Interviewer: The target is a MazF-family toxin from a Veillonellaceae toxin-antitoxin system: MNNWEIWWANVKFEDCEQVECRPVLVVDQRISYILSFKITSHSARKRYFGEYEIVQWQAAGLEKPSVVRLSKRLELQESDFVGRMGSLSDSDIMAIRSLLSFYNIE

The starting design is a 91-residue minibinder: MSARERRFRRRAKELVRELARLNPEKAAELGRAFEAAFRAVAAGRAPTREQLDEVKYAVALYFRQNPGTSEEKLEELKEVYRYLKEERRRR

Modelled complex:
């Protein structure tokens, strides 16, 4: 597992103990957890509202146009990951890195 | 308009002009996002959250299409953004 890969992962719902297997973006493999973000299919939500539209979603292994929910930070364990889907293209990585770099200013 | 506001507004225009050499379309989009926020400040109002988000997004779109753009350039853009965020907090 490498940073900027897309994986199927078991993610807990915030409001209950149910677990959903869904695509996530792996961003940083830390000592005690793996920093990740939820990926969902393209929605009607405003794209500036903490979402990044993946341009090269098909090359990344996704079956539908998808967004990364940068407002939905996940701290996952290696055991939460089910299987690799692919990895982001460099252009999408650079856009996401740019957006994340504003994190400390907010 | 304060001297500090004038300096940062001028700096934003300089950065946009530099970025336009490689990608005039995306640099123009960023320029419009900066100007919307600076017009709010010039009118004595705080930039809105949406205006600040549009700046961040326009920077990301530029870097997406021009991935060789230096991290130094990103830090310079963030300095202008930090000024605009300070103006939002102050008001």
């Amino acid at each position: 597992m490498n940073n900027w890969e897309i994986w199927w992962a078991n993610v807990k719902f915030e409001d209950c103990e149910q677990v959903e297997c869904r695509p996530v973006l792996v961003v940083d493999q830390r000592i005690s957890y793996i920093l990740s973000f939820k990926i969902t299919s393209h929605s009607a939500r405003k794209r500036y509202f903490g979402e990044y539209e993946i341009v090269q979603w098909q090359a990344a292994g996704l079956e539908k146009p998808s967004v990364v929910r940068l407002s939905k930070r996940l701290e996952l364990q290696e055991s939460d990951f089910v299987g690799r889907m692919g990895s982001l293209s460099d252009s999408d990585i650079m856009a996401i890195r740019s957006l994340l770099s504003f994190y400390n200013i907010e | 308009m304060s001297a500090r506001e004038r300096r940062f507004r001028r700096r934003a225009k300089e950065l946009v002009r530099e970025l336009a050499r490689l990608n005039p379309e995306k640099a123009a989009e960023l320029g419009r996002a900066f100007e919307a926020a600076f017009r709010a400040v010039a009118a004595g109002r705080a930039p809105t959250r949406e205006q600040l988000d549009e700046v961040k997004y326009a920077v990301a779109l530029y870097f997406r299409q021009n991935p060789g753009t230096s991290e130094e350039k990103l830090e310079e853009l963030k300095e202008v953004y930090r000024y605009l965020k300070e103006e939002r907090r102050r008001r």

How does it sit?

Designer: Its third and fourth helices lie against a target helix running from about Asp90 to Ile105. On the third, Val59 touches the target's Phe102, Ala60 meets Ala95 and Leu99, and Glu54 and Tyr57 reach the target loop around Tyr48. On the fourth, Lys78 and Tyr81 rest against the target's Phe102 and Ile105, while Glu71 forms a salt bridge with its Arg97. All structures and changes in binding described here are computed, not measured.

Interviewer: The first round is F63N. The binder's Phe63, on the third helix, only grazes the target's Met94 and Ser98. How do you rate the edit?

Designer: Most likely very harmful. The prediction finds no reliable placement for the binder. Phenylalanine may support the binder's own helix packing, which a small polar asparagine would do poorly.

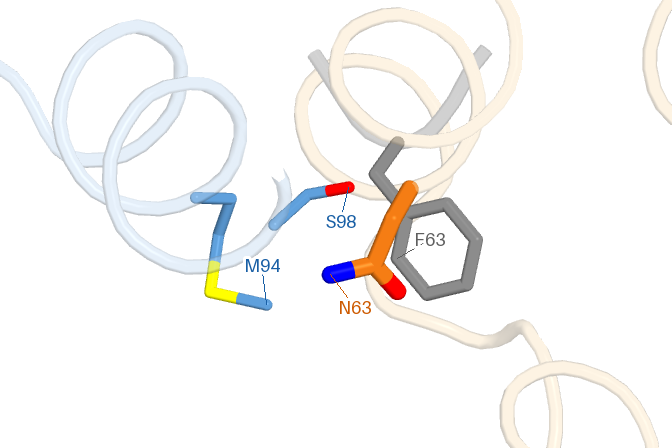
F63N overlaid on the earlier pose, with the old side chain gray, the new one orange, and target Met94 and Ser98 blue. Throughout, dashed lines are the polar contacts of just the one model drawn; only those that persist from model to model count as bonds in the text.

Interviewer: Y57W changes the binder tyrosine lying against the target's Arg47 and Tyr48. Would it be preferred over the start?

Designer: Yes, it is predicted to bind better, so it becomes the template, the design that edits build on. Trp57 touches the target's Arg47, Glu51, Tyr52 and Leu99, and its larger ring plausibly spans the space between loop and helix. Elsewhere, the binder's Phe63, Arg64 and Leu74 gain contact with the target's Met94, Tyr52 and Ser98, respectively.

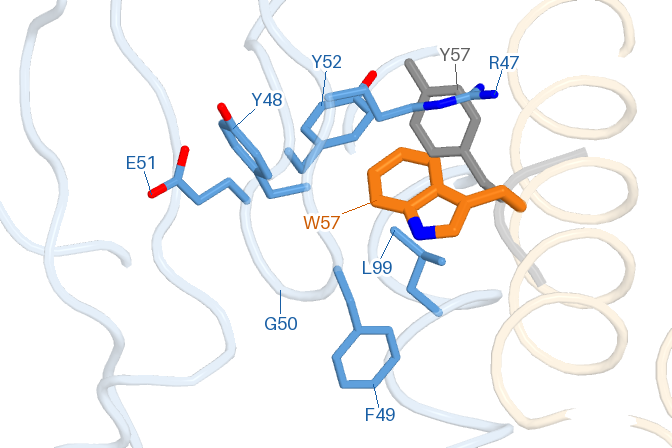
Y57W beside target residues Arg47 through Tyr52 and Leu99.

Interviewer: The template's Phe63 now rests on the target's Met94. Tag F63L as better, worse or a tie.

Designer: Worse, by prediction. Leu63 meets the target's Ser98 and Leu99 instead, and the binder shifts. Its Lys56 and Arg64 find new contacts around the target's Phe49, but its Trp57 loses Glu51, Tyr52 and Leu99. Hydrophobicity alone seems insufficient here; the ring's shape may hold the pose.

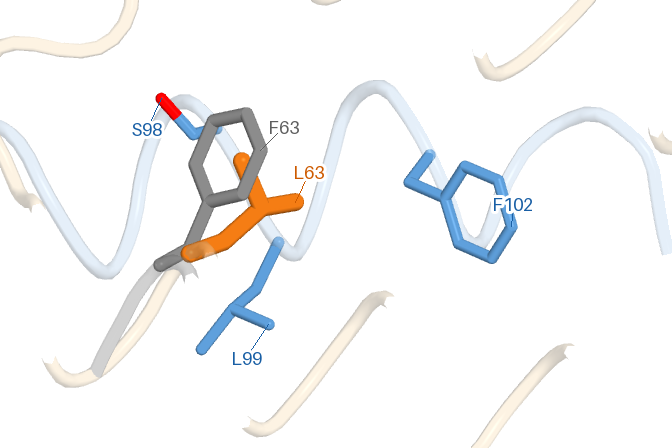
F63L near target Ser98, Leu99 and Phe102, with the old binder overlaid on the new pose.

Interviewer: The binder's Arg64, on the third helix, lies against the target's Tyr52, Val55, Ser91 and Ala95. If R64E were built, would it beat the template?

Designer: Probably not; it is expected to fall far short, with no dependable bound arrangement. Glutamate is shorter and reverses the charge near the target's Glu53 and Asp92, so repulsion is a likely cause.

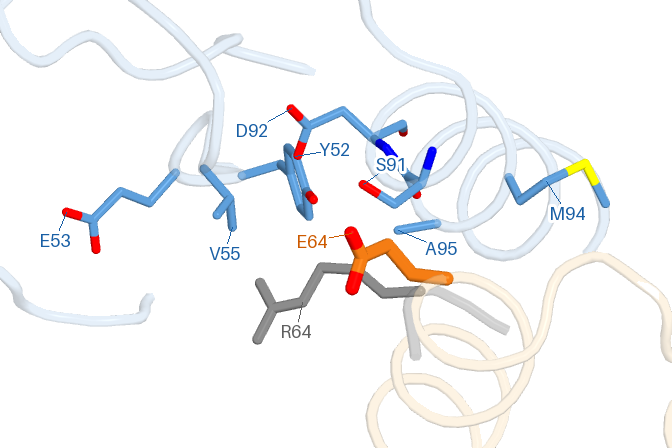
R64E overlaid on the earlier pose, near target Tyr52, Glu53, Val55, Ser91, Asp92 and Ala95.

Interviewer: Rate Y81E. The binder's Tyr81 covers the target's Phe102 and Ile105 and hydrogen-bonds to Glu106.

Designer: Severely harmful, most likely. No convincing complex emerges. The edit probably uncovers a hydrophobic patch while putting a negative charge beside the target's own glutamate.

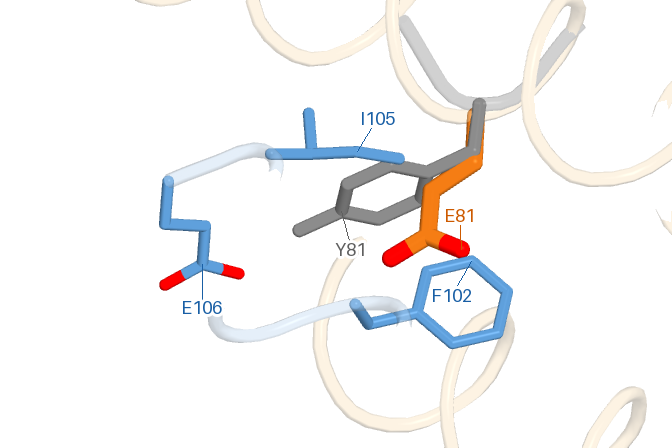
Y81E overlaid on the earlier pose, with target Phe102, Ile105 and Glu106.

Interviewer: On the binder's third helix, Lys56 leans on the target's Phe102 and forms a salt bridge with Glu106. Would K56F be preferred?

Designer: No, the template is predicted to bind far better, and the variant's placement is uncertain. Phenylalanine might seem a good partner for another aromatic ring, but it gives up the charge pairing and may be too bulky where lysine can bend.

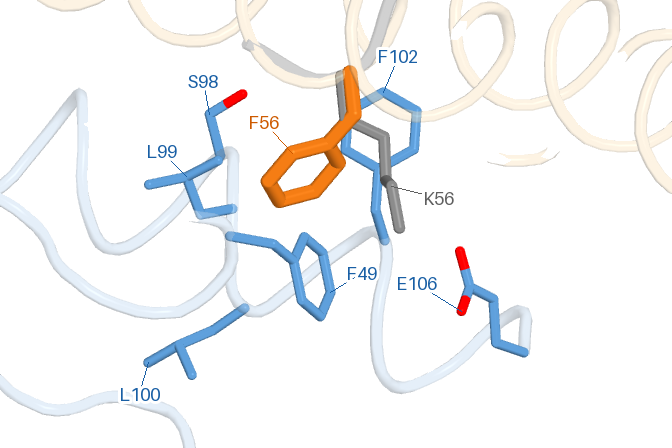
K56F overlaid on the earlier pose, near target Phe49, Leu99, Phe102 and Glu106.

Interviewer: In D53I/K85N, the binder's third helix loses Asp53, which touches the target's Phe49, and its fourth loses Lys85, which touches Glu106. Better, worse or tie?

Designer: Better, as modelled, and both edits enter the template. Ile53 lies against the target's Arg47 and Tyr48, Asn85 hydrogen-bonds to the backbone of its Ile105, and the binder's Lys56 settles against Glu106. Either added nonpolar contact or a better polar fit could help; this round cannot separate them.

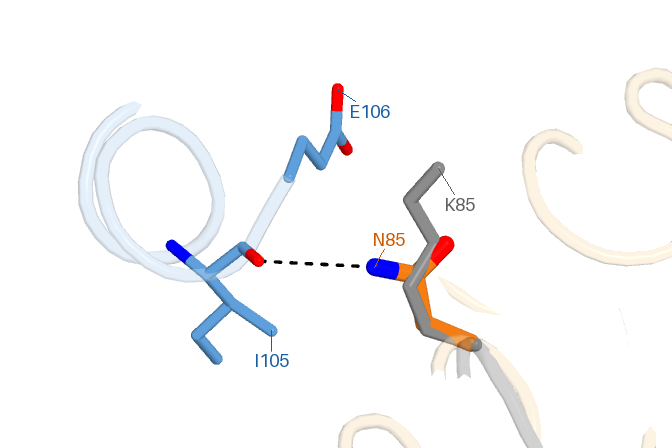
K85N beside target Ile105 and Glu106.

Interviewer: N85L replaces that asparagine bonded to the target's Ile105 backbone. Would it beat the template?

Designer: Probably not; the prediction is far worse and gives no trustworthy pose. Leucine's side chain cannot hydrogen-bond, and it may suit the target's charged chain end less well than either asparagine or lysine.

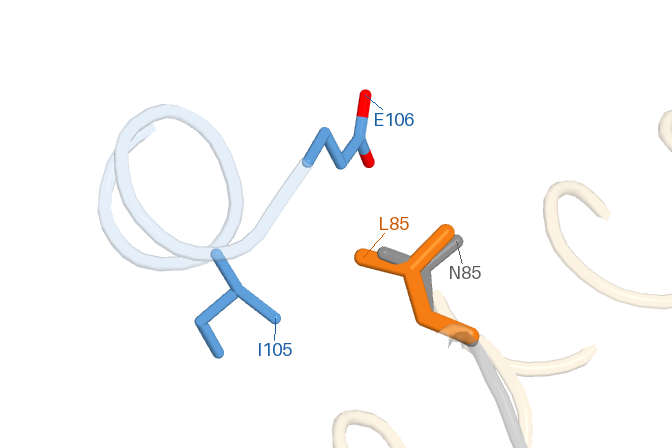
N85L overlaid on the earlier pose, beside target Ile105 and Glu106.

Interviewer: I53D restores aspartate where the binder's Ile53 meets the target's Arg47 and Tyr48. Your rating?

Designer: Neutral, most likely, so the template keeps Ile53. Asp53 makes no lasting contact, and the tie suggests that K85N supplies most of the pair's gain. Yet the binder's Asn85 loses its hydrogen bond here, and Lys56 its close fit against the target's Glu106, so those contacts do not explain the gain well.

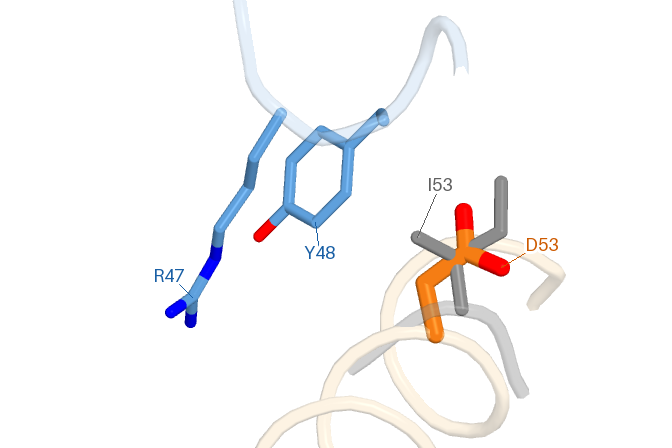
I53D beside target Arg47 and Tyr48.

Interviewer: Take W57D/K78Y. The binder's Trp57 now hydrogen-bonds to the target's Arg47 backbone and touches Arg47, Gly50, Glu51, Tyr52 and Leu99. The binder's Lys78 hydrogen-bonds to the target's Ser101 backbone and lies along Ser101, Phe102 and Ile105. Is the variant preferable?

Designer: No, the template is expected to bind far better. The variant has no well-defined position on the target. Losing the broad ring and the lysine's amino group could each matter, but this pair cannot apportion the blame.

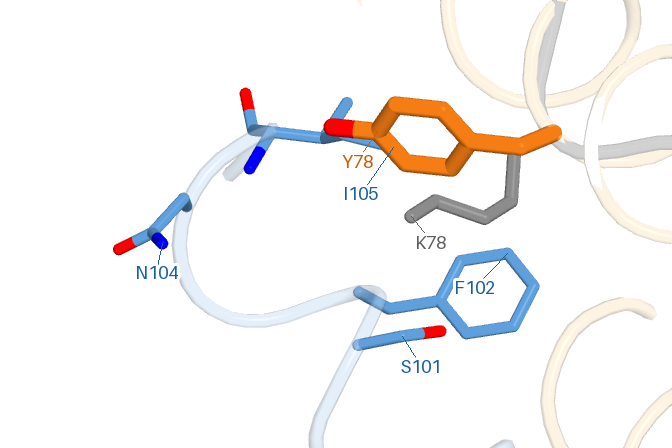
K78Y overlaid on the earlier pose, near target Ser101, Phe102, Asn104 and Ile105.

Interviewer: Gln65, on the binder's third helix, has no consistent contact with the target. Which tag does Q65A get?

Designer: Better, in the prediction, and it joins the template. Ala65 makes no lasting contact either, though the binder's Glu50 now reaches the target's Tyr48. The contacts offer no direct explanation; alanine may stabilize the helix that carries much of the interface.

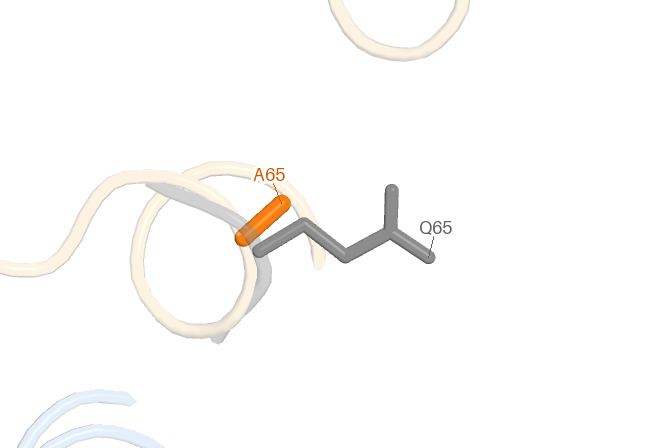
Q65A, with no target residue close enough to be drawn.

Interviewer: W57S replaces the binder tryptophan that bonds to the target's Arg47 backbone and touches Arg47, Glu51, Tyr52 and Leu99. If built, would it win?

Designer: Probably not; its predicted binding is far weaker. Ser57 holds no stable contact, and the binder's Glu50 lets go of the target's Tyr48. Serine is presumably too short to fill the space.

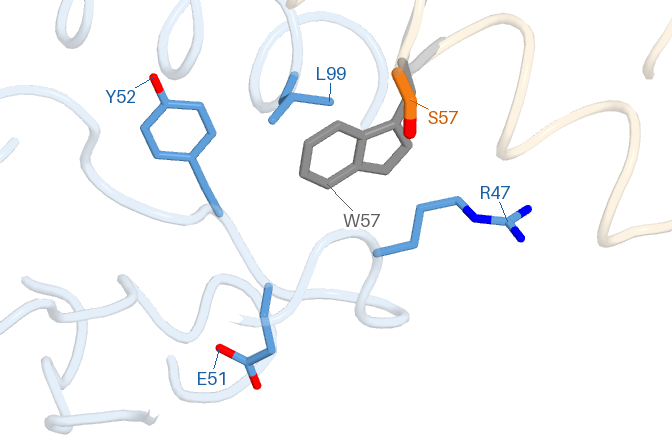
W57S with target Arg47, Glu51, Tyr52 and Leu99.

Interviewer: Rate K78Y alone, replacing the binder lysine that bonds to the target's Ser101 backbone and lies along Phe102 and Ile105.

Designer: Harmful, most likely. Tyr78 still touches the target's Phe102 and Ile105 but loses Ser101. The binder's Ala60 gains a backbone hydrogen bond to the target's Ser98, while Lys56 fits less closely against Glu106. Lysine seems useful for combining a nonpolar stem with a hydrogen-bonding tip. The loss is milder than with W57D/K78Y, suggesting that W57D adds harm there.

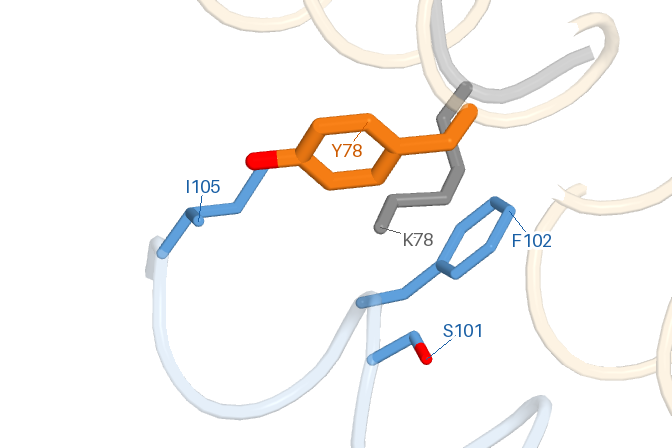
K78Y with target Ser101, Phe102 and Ile105.

Interviewer: Would W57Q be preferred? The template's Trp57 still spans from the target's Arg47, past Glu51 and Tyr52, to Leu99.

Designer: No, the template's computed binding is far better. Gln57 touches only Arg47. The binder's Arg89 gains a hydrogen bond to the target's Ile105 backbone, but its Glu54 loses a salt bridge to Arg47, and its Phe63 and Leu74 lose their contacts with the target helix. Alongside tyrosine and serine, this suggests that broad aromatic surface matters more here than the ability to hydrogen-bond.

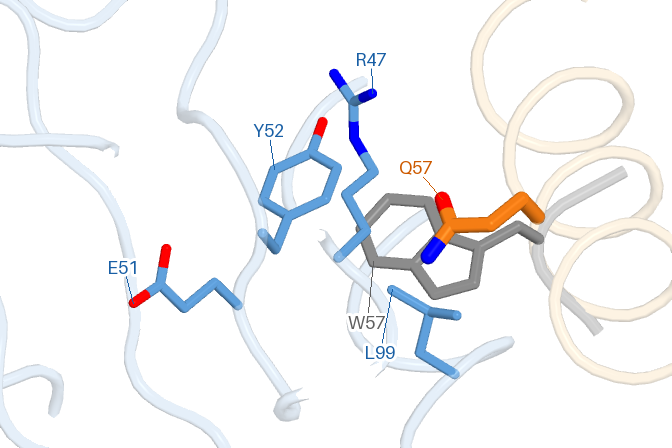
W57Q with target Arg47, Glu51, Tyr52 and Leu99.

Interviewer: Pro67, in the loop between the binder's third and fourth helices, touches the target's Met94. Is P67L better, worse or a tie?

Designer: Much worse, as predicted, with no clear docking position. Proline restricts the backbone and may set the turn that aligns both helices, which leucine's hydrophobicity would not replace.

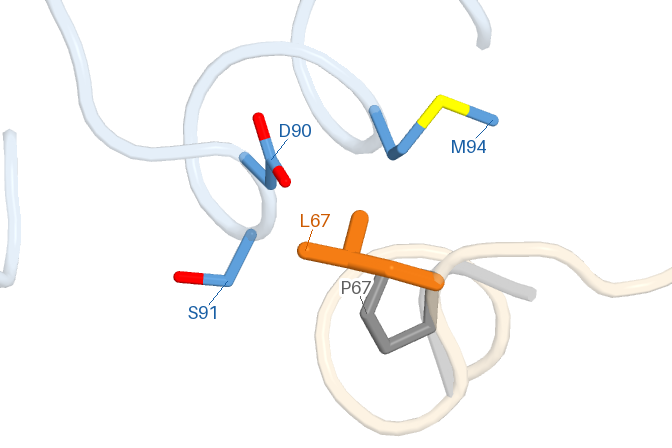
P67L overlaid on the earlier pose, near target Asp90, Ser91 and Met94.

Interviewer: The template's Arg64 now contacts the target's Val55, Ser91 and Ala95. Assuming R64K were built, would it come out ahead?

Designer: Probably not; it is expected to fall short. Lys64 touches the same residues, so the contacts do not explain the loss. It fares less badly than glutamate, suggesting that positive charge helps, while arginine's broad, flat tip may add a better fit.

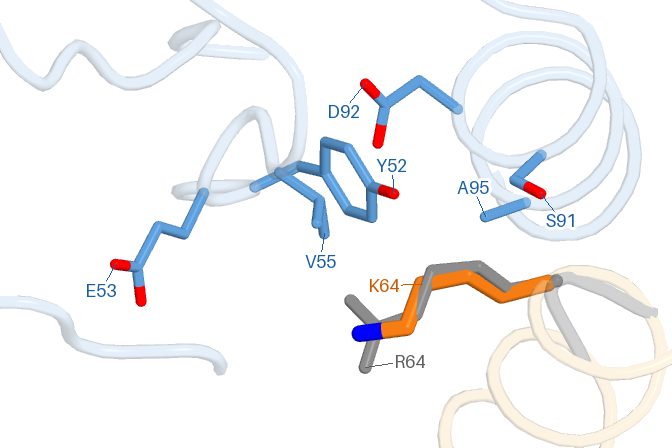
R64K near target Tyr52, Glu53, Val55, Ser91, Asp92 and Ala95.

Interviewer: Which design ranks best overall?

Designer: The one carrying D53I/Y57W/Q65A/K85N, which has a confidently modelled interface and is predicted to bind far better than the start: MSARERRFRRRAKELVRELARLNPEKAAELGRAFEAAFRAVAAGRAPTREQLIEVKWAVALYFRANPGTSEEKLEELKEVYRYLNEERRRR

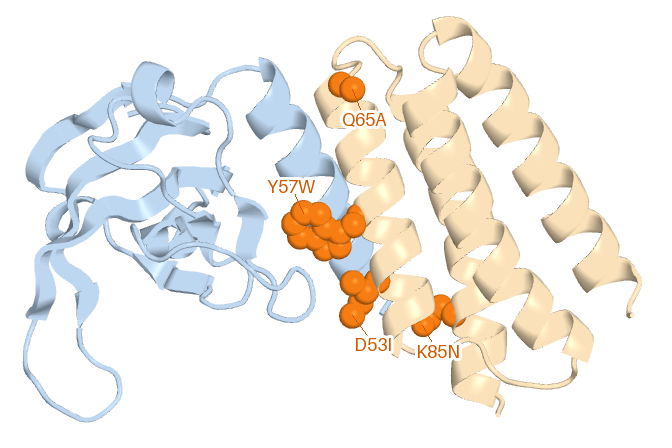
The whole final complex, with the target pale blue, the binder pale orange, and side chains that differ from the start as orange spheres.

Interviewer: What does this target want from a binder?

Designer: The predictions favor aromatic side chains on the binder: tryptophan at 57 between the target's Arg47 loop and Leu99, phenylalanine at 63 by Met94, and tyrosine at 81 over Phe102 and Ile105. They also favor long, positive side chains: lysine at 56 near the target's Glu106, arginine at 64 by Val55 and Ser91, and lysine at 78 reaching the Ser101 backbone.

Around these, they prefer a binder with polar asparagine at 85, proline at 67 in the turn and helix-friendly alanine at 65, while 53 accepts isoleucine or aspartate. They argue against smaller polar residues at 57, asparagine or leucine at 63, glutamate at 64 or 81, aromatic rings in place of the lysines at 56 and 78, and leucine at 67 or 85.